# Nanobody Swaps Against Immunity Protein 35

The target is Immunity protein 35 from Actinopolyspora, or possibly one domain of it. Its site combines an extended strand, a helix and nearby loops. All structures and binding outcomes here are predictions, with no experimental measurements behind them.

Target sequence: MFETHELTEENAVDESELAPLGTHEEFRELLVDLVRASAPEVFALCEEIGDRADGVVRYWGLSHRDGTEVFAQHGGLNGRFRSPESALRLLSGGRAMHLVRLGSETNTS

Starting nanobody (VHH): DVQLVESGGGLVQPGGSLRLSCAASGRSISNYVMGWFRQAPGKEREFVVAIDPDGNTLDAVSLEGRFTISRDNAKNTVYLQINSLRPEDTAVYYCASGRDPNSLIGPYESYAAYWGQGTLVTVSS

A model of the two together, with the target as the first chain:
């Protein structure tokens, strides 16, 4: 069972004294579940070259409840945005840019 | 038209901090992207940080997050907080404003329409 620990001085727990949450394998499964529940949405900002002649990833982004972080594909810039749409608007710079979300894909196997 | 006046530059020690101000007059900055650039001796002017009207920000990765922009629309002023100062941060720092509301001020100086005269920051022991 996962719980978010409160990290205040009065509520601090000596983590070396906590009991294991299960076997090593059970604990890995709990971490996977934690990651799935908290994962940001991944997106990219892609430049269209010509008229649908080619495409280039210019920026990657992570969208989460507290905001959006963007990174240039080939370095140089970081950005903090309220949304992927704000990032698209500000970073397009007159270029034909597209917001592409990699949202939640589900495995079907 | 807008006039931008930077202040707060000076001599500081490595590891120190400094806060620069950019007072705007002639128009409200509330609807414009505002930014900071710097020019070290013998180098081209380079982008540092920018902020748009909604609080979205850009910063140069090479500066490792040590530079933070903020704005106070009521005072028509933009700030640059510089932390963990290094000798290579020695430069003239310029405030810049976009030409049109919500226009991009990015790493491309060609998008900035109005510039201050600059304030010198010197980092040495």
């Amino acid at each position: 069972m996962f719980e978010t620990h409160e990290l205040t001085e009065e509520n601090a727990v000596d983590e070396s004294e906590l009991a294991p949450l299960g076997t090593h394998e059970e604990f890995r499964e709990l971490l996977v579940d934690l990651v799935r529940a908290s994962a940001p949405e991944v997106f990219a900002l892609c430049e269209e070259i010509g008229d649908r002649a080619d495409g280039v990833v210019r920026y990657w982004g992570l969208s989460h409840r507290d905001g959006t972080e963007v990174f240039a594909q080939h370095g140089g810039l970081n950005g903090r945005f309220r949304s992927p749409e704000s990032a698209l608007r500000l970073l397009s710079g007159g270029r034909a840019m597209h917001l592409v979300r990699l949202g939640s894909e589900t495995n079907t196997s | 038209d807008v006039q931008l006046v930077e202040s707060g530059g000076g001599l500081v020690q490595p590891g120190g901090s400094l806060r620069l101000s950019c007072a705007a007059s002639g128009r409200s900055i509330s609807n414009y992207v505002m930014g900071w650039f710097r020019q070290a001796p013998g180098k081209e002017r380079e982008f540092v940080v920018a902020i748009d009207p909604d609080g979205n920000t850009l910063d140069a990765v090479s500066l490792e997050g040590r530079f933070t922009i903020s704005r106070d629309n009521a005072k028509n002023t933009v700030y640059l907080q510089i932390n963990s100062l290094r000798p290579e941060d020695t430069a003239v720092y310029y405030c810049a404003s976009g030409r049109d509301p919500n226009s991009l001020i990015g790493p491309y100086e060609s998008y900035a329409a109005y510039w201050g005269q600059g304030t010198l920051v010197t980092v040495s022991s």

Numbering runs sequentially along each chain, not by an antibody scheme. The target site includes strand residues Y59 and L77 to F81, helix residues S86 and R89 to S92, and loop residues G76, R82, G93 and R95.

Initially, binder T57, D59 and V61 form backbone hydrogen bonds with target R80, N78 and G76, respectively. Binder D54, N56 and L58 in CDR2 add side-chain contacts, while framework F47 and CDR3 P107 rest against target L77. Every swap is made in the binder, on the best design so far, called the template.

## Trial 1: N56W

What happens when this CDR2 asparagine becomes tryptophan?

Result: The swap is predicted to diminish binding sharply. Binder N56 lies against target F81 and hydrogen-bonds to the backbone of target R82. With tryptophan, no reliable pose emerges, suggesting that the spot needs a compact polar group.

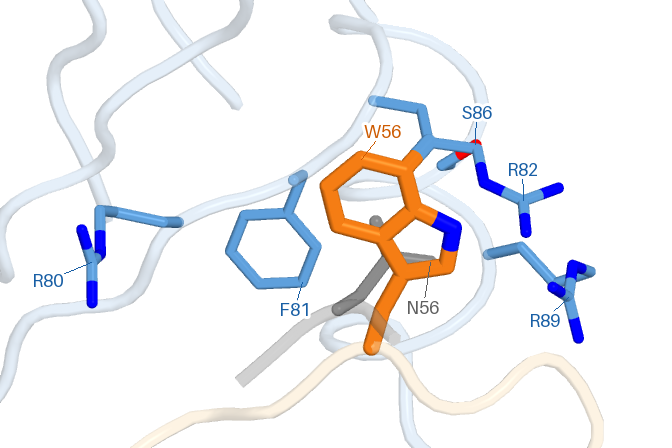
N56W near target R80, F81, R82, S86 and R89, with the old side chain gray, the new one orange and target residues blue. In every panel, a dashed line is a polar contact in that particular model; some don't hold up in repeat predictions, and the text doesn't count them.

## Trial 2: Y111L

How does leucine compare with tyrosine at this CDR3 position?

Result: The two are about level by the score, and the template stays. Tyrosine hydrogen-bonds to the backbone of target G93, whereas leucine makes no lasting contact. That bond appears dispensable.

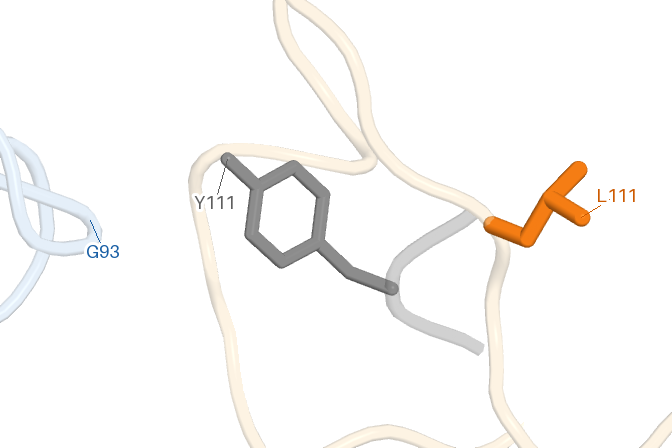
Y111L beside target G93.

## Trial 3: D54V+N56H

What follows from placing valine and histidine in CDR2?

Result: The pair is computed to be strongly unfavorable. Binder D54 has a backbone hydrogen bond to target R82 and a salt bridge with target R89. Valine removes the charge, histidine replaces the amide of N56, and the pose becomes uncertain. Their separate effects are unknown.

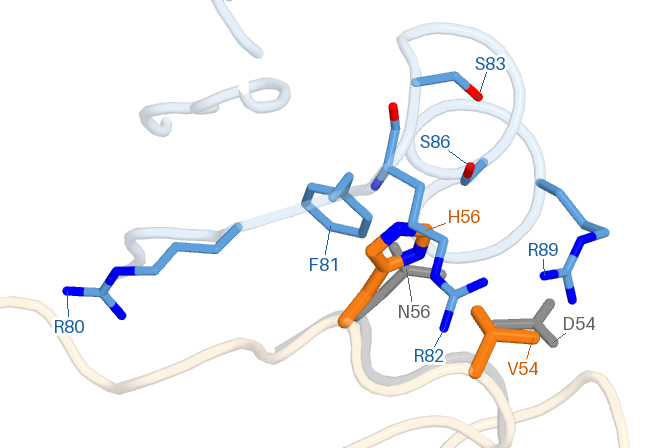
D54V+N56H laid onto the earlier pose, near target R80, F81, R82, S83, S86 and R89.

## Trial 4: L58F

How does phenylalanine fare in place of this CDR2 leucine?

Result: It is far inferior by the score. Leucine nestles against target F81, L90 and L91, a hydrophobic patch joining strand and helix. Phenylalanine is also hydrophobic but yields no dependable pose, so shape probably matters too.

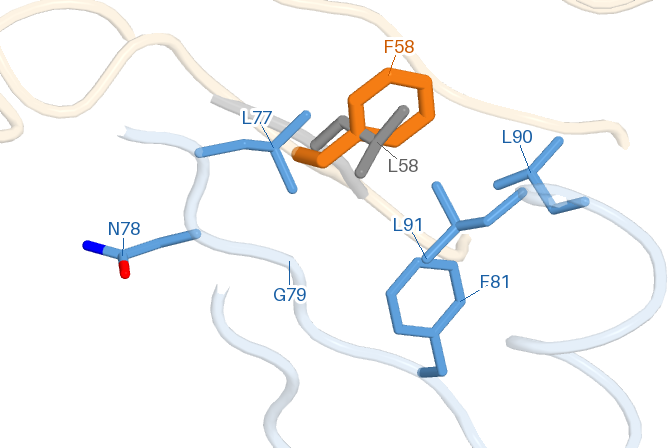
L58F among target L77, N78, G79, F81, L90 and L91.

## Trial 5: T57Y+L58P

What do tyrosine and proline do at adjacent CDR2 positions?

Result: Predicted binding diminishes greatly, and the binder cannot be placed with confidence. Binder T57 pairs with the backbone of target R80, while L58 covers the hydrophobic patch. Proline might distort this stretch, but neither swap is isolated.

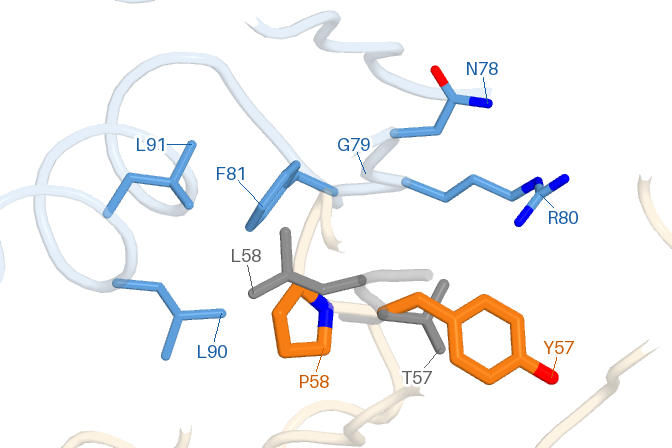
T57Y+L58P laid onto the earlier pose, near target N78 to F81, L90 and L91.

## Trial 6: S110A

What is the effect of removing this CDR3 hydroxyl?

Result: The swap is computed to be neutral and is not kept. Neither side chain contacts the target consistently. Elsewhere, binder L58 trades target F81 for L77, binder L104 meets target G93, and binder Y108 hydrogen-bonds to target R95, with no net benefit.

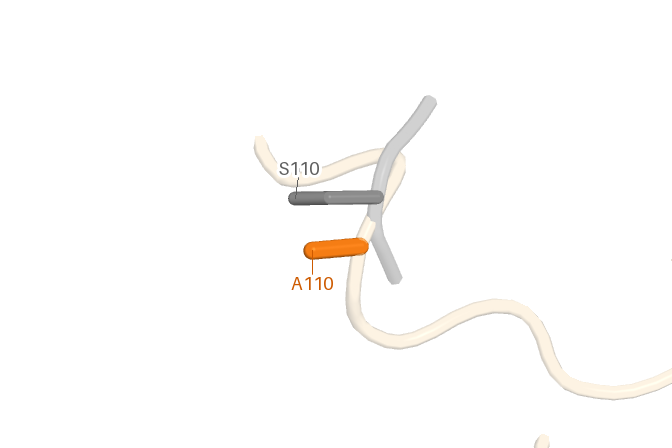
S110A, with no target residue close enough to draw.

## Trial 7: G55Y+L104I

How do a CDR2 tyrosine and a CDR3 isoleucine fare together?

Result: Predicted binding is essentially unchanged, so the template stands. Binder G55 grazes target R80, and tyrosine only brushes R80 and R82. Binder L104 skims target L90, while isoleucine sits against L90 and G93. Added contact need not mean improvement.

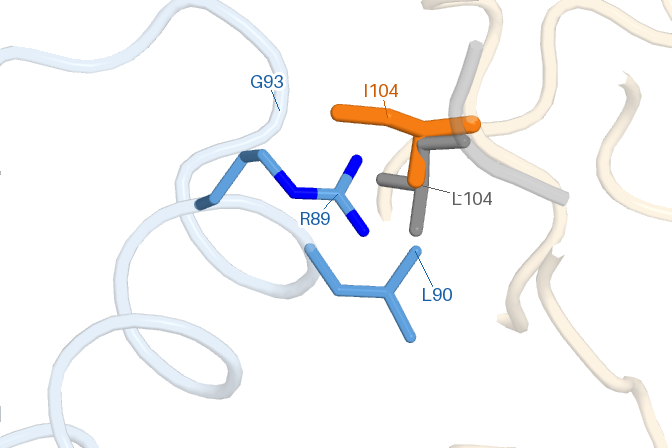
L104I near target R89, L90 and G93.

## Trial 8: D54L

What happens when this CDR2 aspartate becomes leucine?

Result: The swap is computed to be unfavorable. Leucine cannot reproduce the salt bridge to target R89, and no trustworthy pose is found. An acid plausibly suits this spot between target R82 and R89.

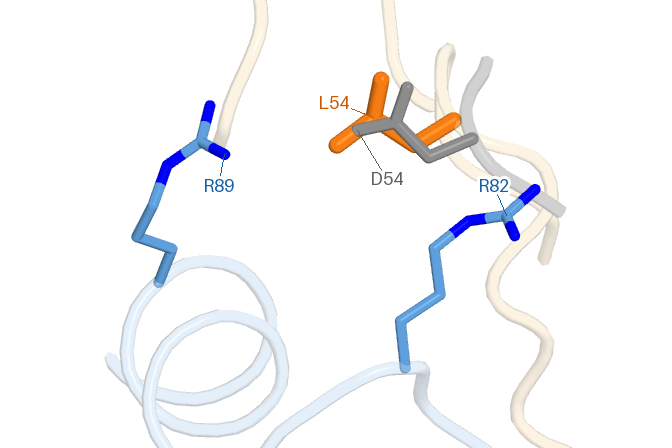
D54L near target R82 and R89.

## Trial 9: D59G+Y111R

What comes of glycine in CDR2 and arginine in CDR3?

Result: By the score, the variant roughly ties the template, which stays. Glycine loses the salt bridge to target R80 but keeps the backbone bond with target N78. Arginine loses the bond to target G93, and binder L58 leaves target F81. At position 59, the backbone seems to matter more than the charge.

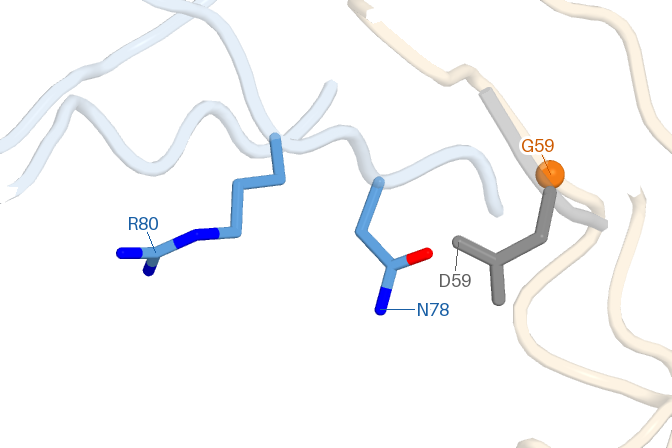
D59G near target N78 and R80.

## Trial 10: L58Y

How does tyrosine perform at this CDR2 position?

Result: A large drop in binding is predicted. Leucine's fit against target F81, L90 and L91 gives way to an uncertain pose. As with phenylalanine, a broad, rigid ring probably fits poorly.

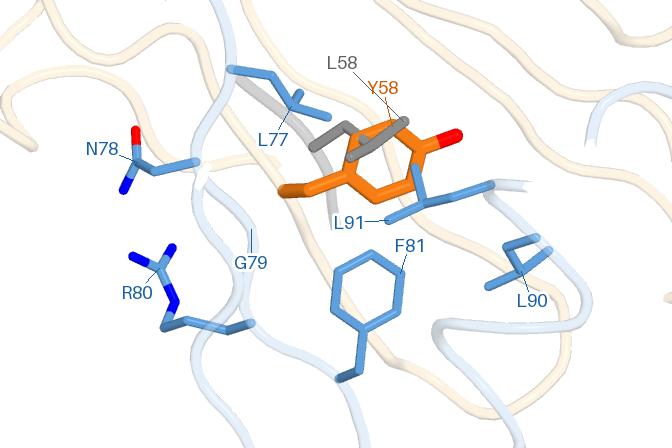
L58Y among target L77 to F81, L90 and L91.

## Trial 11: G55R+L58D

What do two opposite charges in CDR2 do?

Result: The combination is far inferior by the score, with no credible pose. Arginine puts positive charge where glycine grazes target R80, and aspartate puts negative charge where leucine meets the hydrophobic patch. Either could contribute.

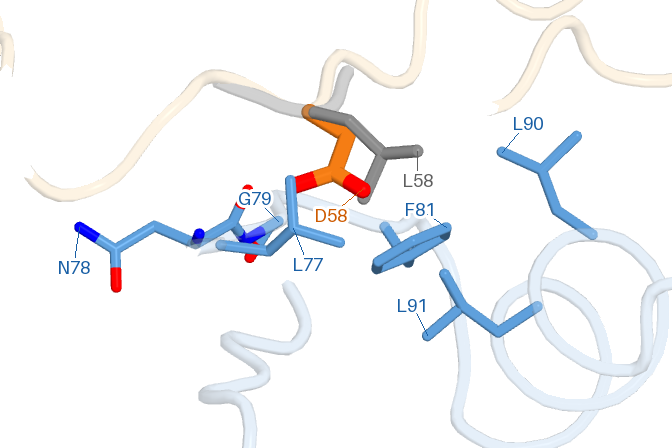
L58D laid onto the earlier pose, near target L77, N78, G79, F81, L90 and L91.

## Trial 12: D54G

What if this CDR2 side chain is removed altogether?

Result: Glycine is predicted to diminish binding. The pose is unreliable without the aspartate facing target R82 and R89. Since both glycine and leucine fare worse, lost charge is a likelier cause than crowding.

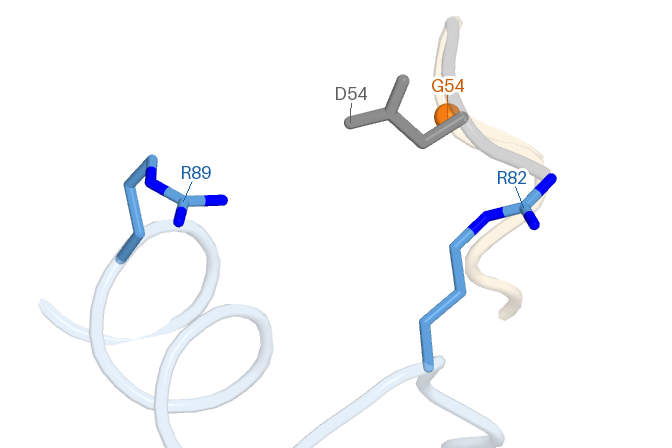
D54G near target R82 and R89.

## Trial 13: N56I

How does isoleucine compare with this CDR2 asparagine?

Result: It is computed to be highly unfavorable and gives no settled pose. Isoleucine might cover target F81, but its side chain cannot hydrogen-bond to the backbone of target R82. Asparagine's ability to do both may explain its advantage.

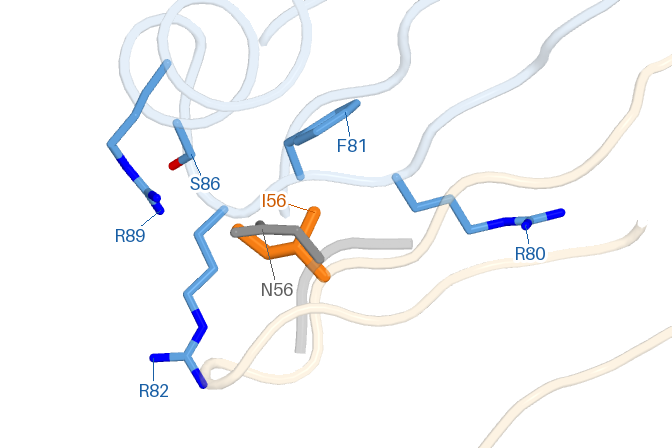
N56I laid onto the earlier pose, near target R80, F81, R82, S86 and R89.

## Trial 14: D54T

What happens with a small polar threonine in CDR2?

Result: The variant is inferior by the score, and its placement is doubtful. A hydroxyl apparently cannot substitute for the carboxylate near target R82 and R89. Every replacement tried here lacks that negative charge.

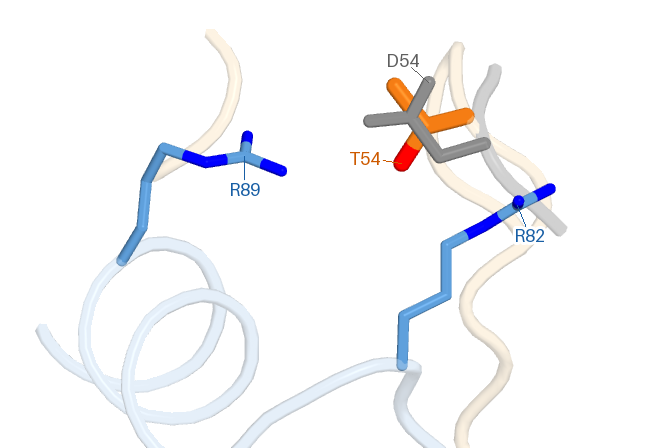
D54T near target R82 and R89.

## Trial 15: N56W+D59L

How do tryptophan and leucine behave together in CDR2?

Result: The pair is predicted to diminish binding severely, leaving no convincing pose. It removes the amide that bonds to target R82 and the acid that pairs with target R80. N56W alone already causes a large loss, so little can be inferred about D59L.

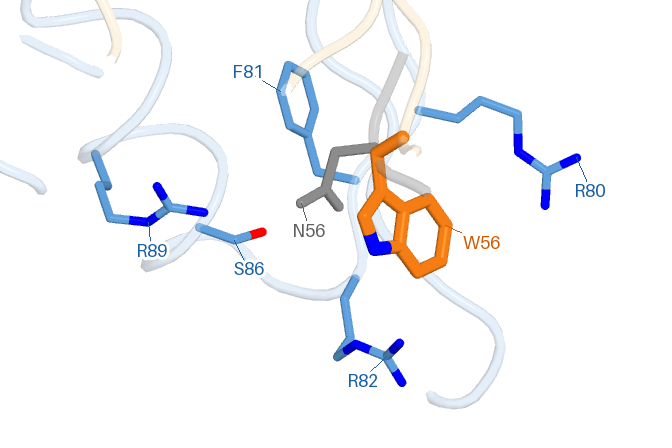
N56W near target R80, F81, R82, S86 and R89.

## Trial 16: G55E+R99L

What follows from glutamate in CDR2 and leucine in CDR3?

Result: The pair is predicted to boost binding and becomes the template. Binder G55 only grazes target R80, and R99, E55 and L99 make no persistent contacts. The pose shifts, however: binder P101 meets target L90, binder N102 hydrogen-bonds to target R95, and binder L104 reaches target L77. Both swaps make the binder more negative, which may suit this arginine-rich site, but neither can be credited alone.

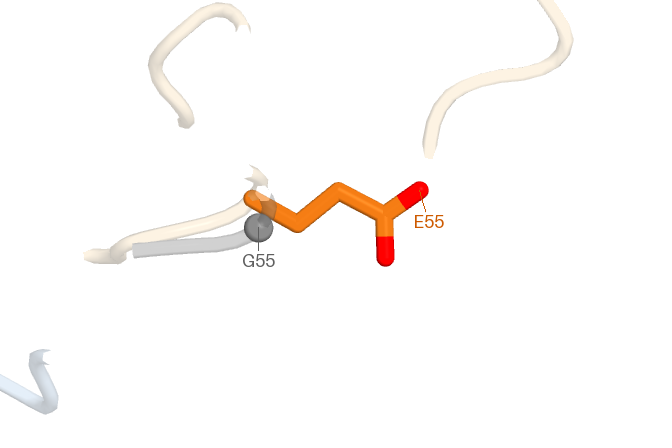
G55E, with no target residue close enough to draw.

## Trial 17: L58I

What does moving the branch point of this CDR2 side chain do?

Result: The swap is computed to be unfavorable and is dropped. Isoleucine contacts target F81 and L91, just as leucine does in the current template, but binder L104 loses target L77. Branching nearer the backbone may disturb neighboring packing.

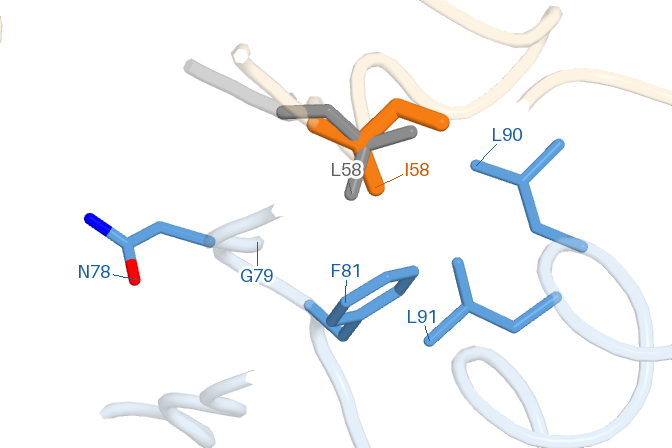
L58I near target N78, G79, F81, L90 and L91.

## Trial 18: P107F

How does phenylalanine fare in place of this CDR3 proline?

Result: The variant is superior by the score and becomes the template. In these poses, neither residue holds a target contact. Binder D54 gains packing against target R82, binder N56 reaches target L90, and binder N102 switches its hydrogen bond from target R95 to R89. Meanwhile, binder L58 leaves target F81 and binder P101 leaves target L90. Replacing proline may reshape the loop, though the contacts do not establish why it helps.

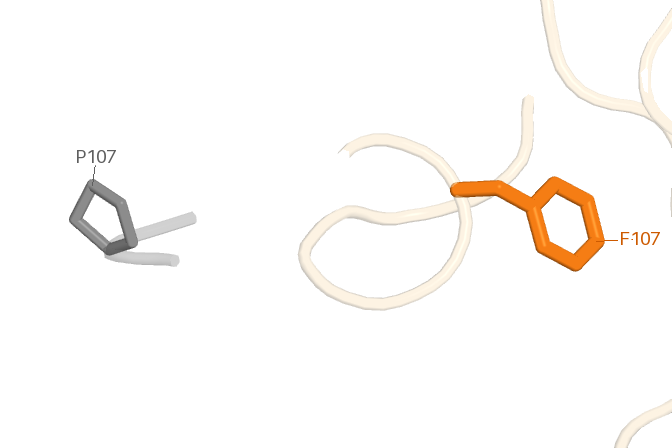
P107F with the old binder laid onto the new pose and no target residue close enough to draw.

## The overall best design

The best design carries G55E+R99L+P107F. It is far superior to the start by the score, and its interface is predicted with confidence.

Final sequence: DVQLVESGGGLVQPGGSLRLSCAASGRSISNYVMGWFRQAPGKEREFVVAIDPDENTLDAVSLEGRFTISRDNAKNTVYLQINSLRPEDTAVYYCASGLDPNSLIGFYESYAAYWGQGTLVTVSS

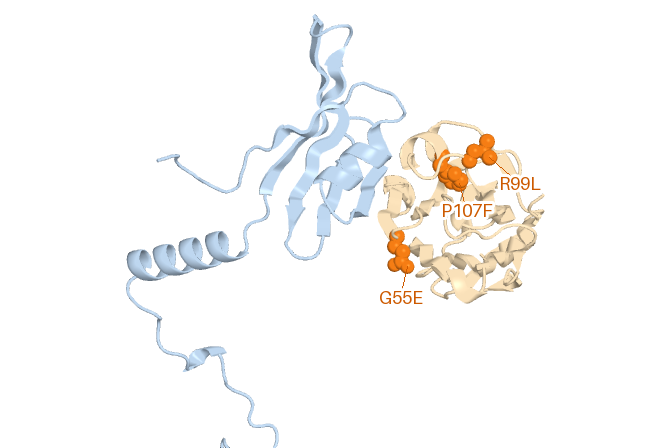
The final complex, with the target pale blue, the binder pale orange and side chains that differ from the start as orange spheres.

## What this target wants

The predictions favor backbone pairing along the target strand, with binder T57, D59 and V61 bonded to target R80, N78 and G76. Beside these, they favor aspartate at binder 54 near the target arginines, although its R89 salt bridge is absent from the final model. Binder 56 does best as asparagine, bonding to target R82 and covering F81 and L90. Binder 58 does best as leucine, finally resting on target L77 and L91.

CDR3 completes the modelled interface. Binder L104 and I105 bond to the backbone of target L90 and pack against the hydrophobic patch, while binder Y108 joins F47 on target L77. Binder N102 hydrogen-bonds to target R89, and binder E109 forms a salt bridge with target R95.

The predictions argue against uncharged residues at binder 54, bulky or hydrophobic replacements at 56, and rings or even isoleucine at 58. Positions 110 and 111 appear tolerant. The computed gains come from E55 with L99, and from F107, all without steady target contacts. This favors preserving the CDR2 contact residues while varying positions that may influence the binder's charge and loop shape.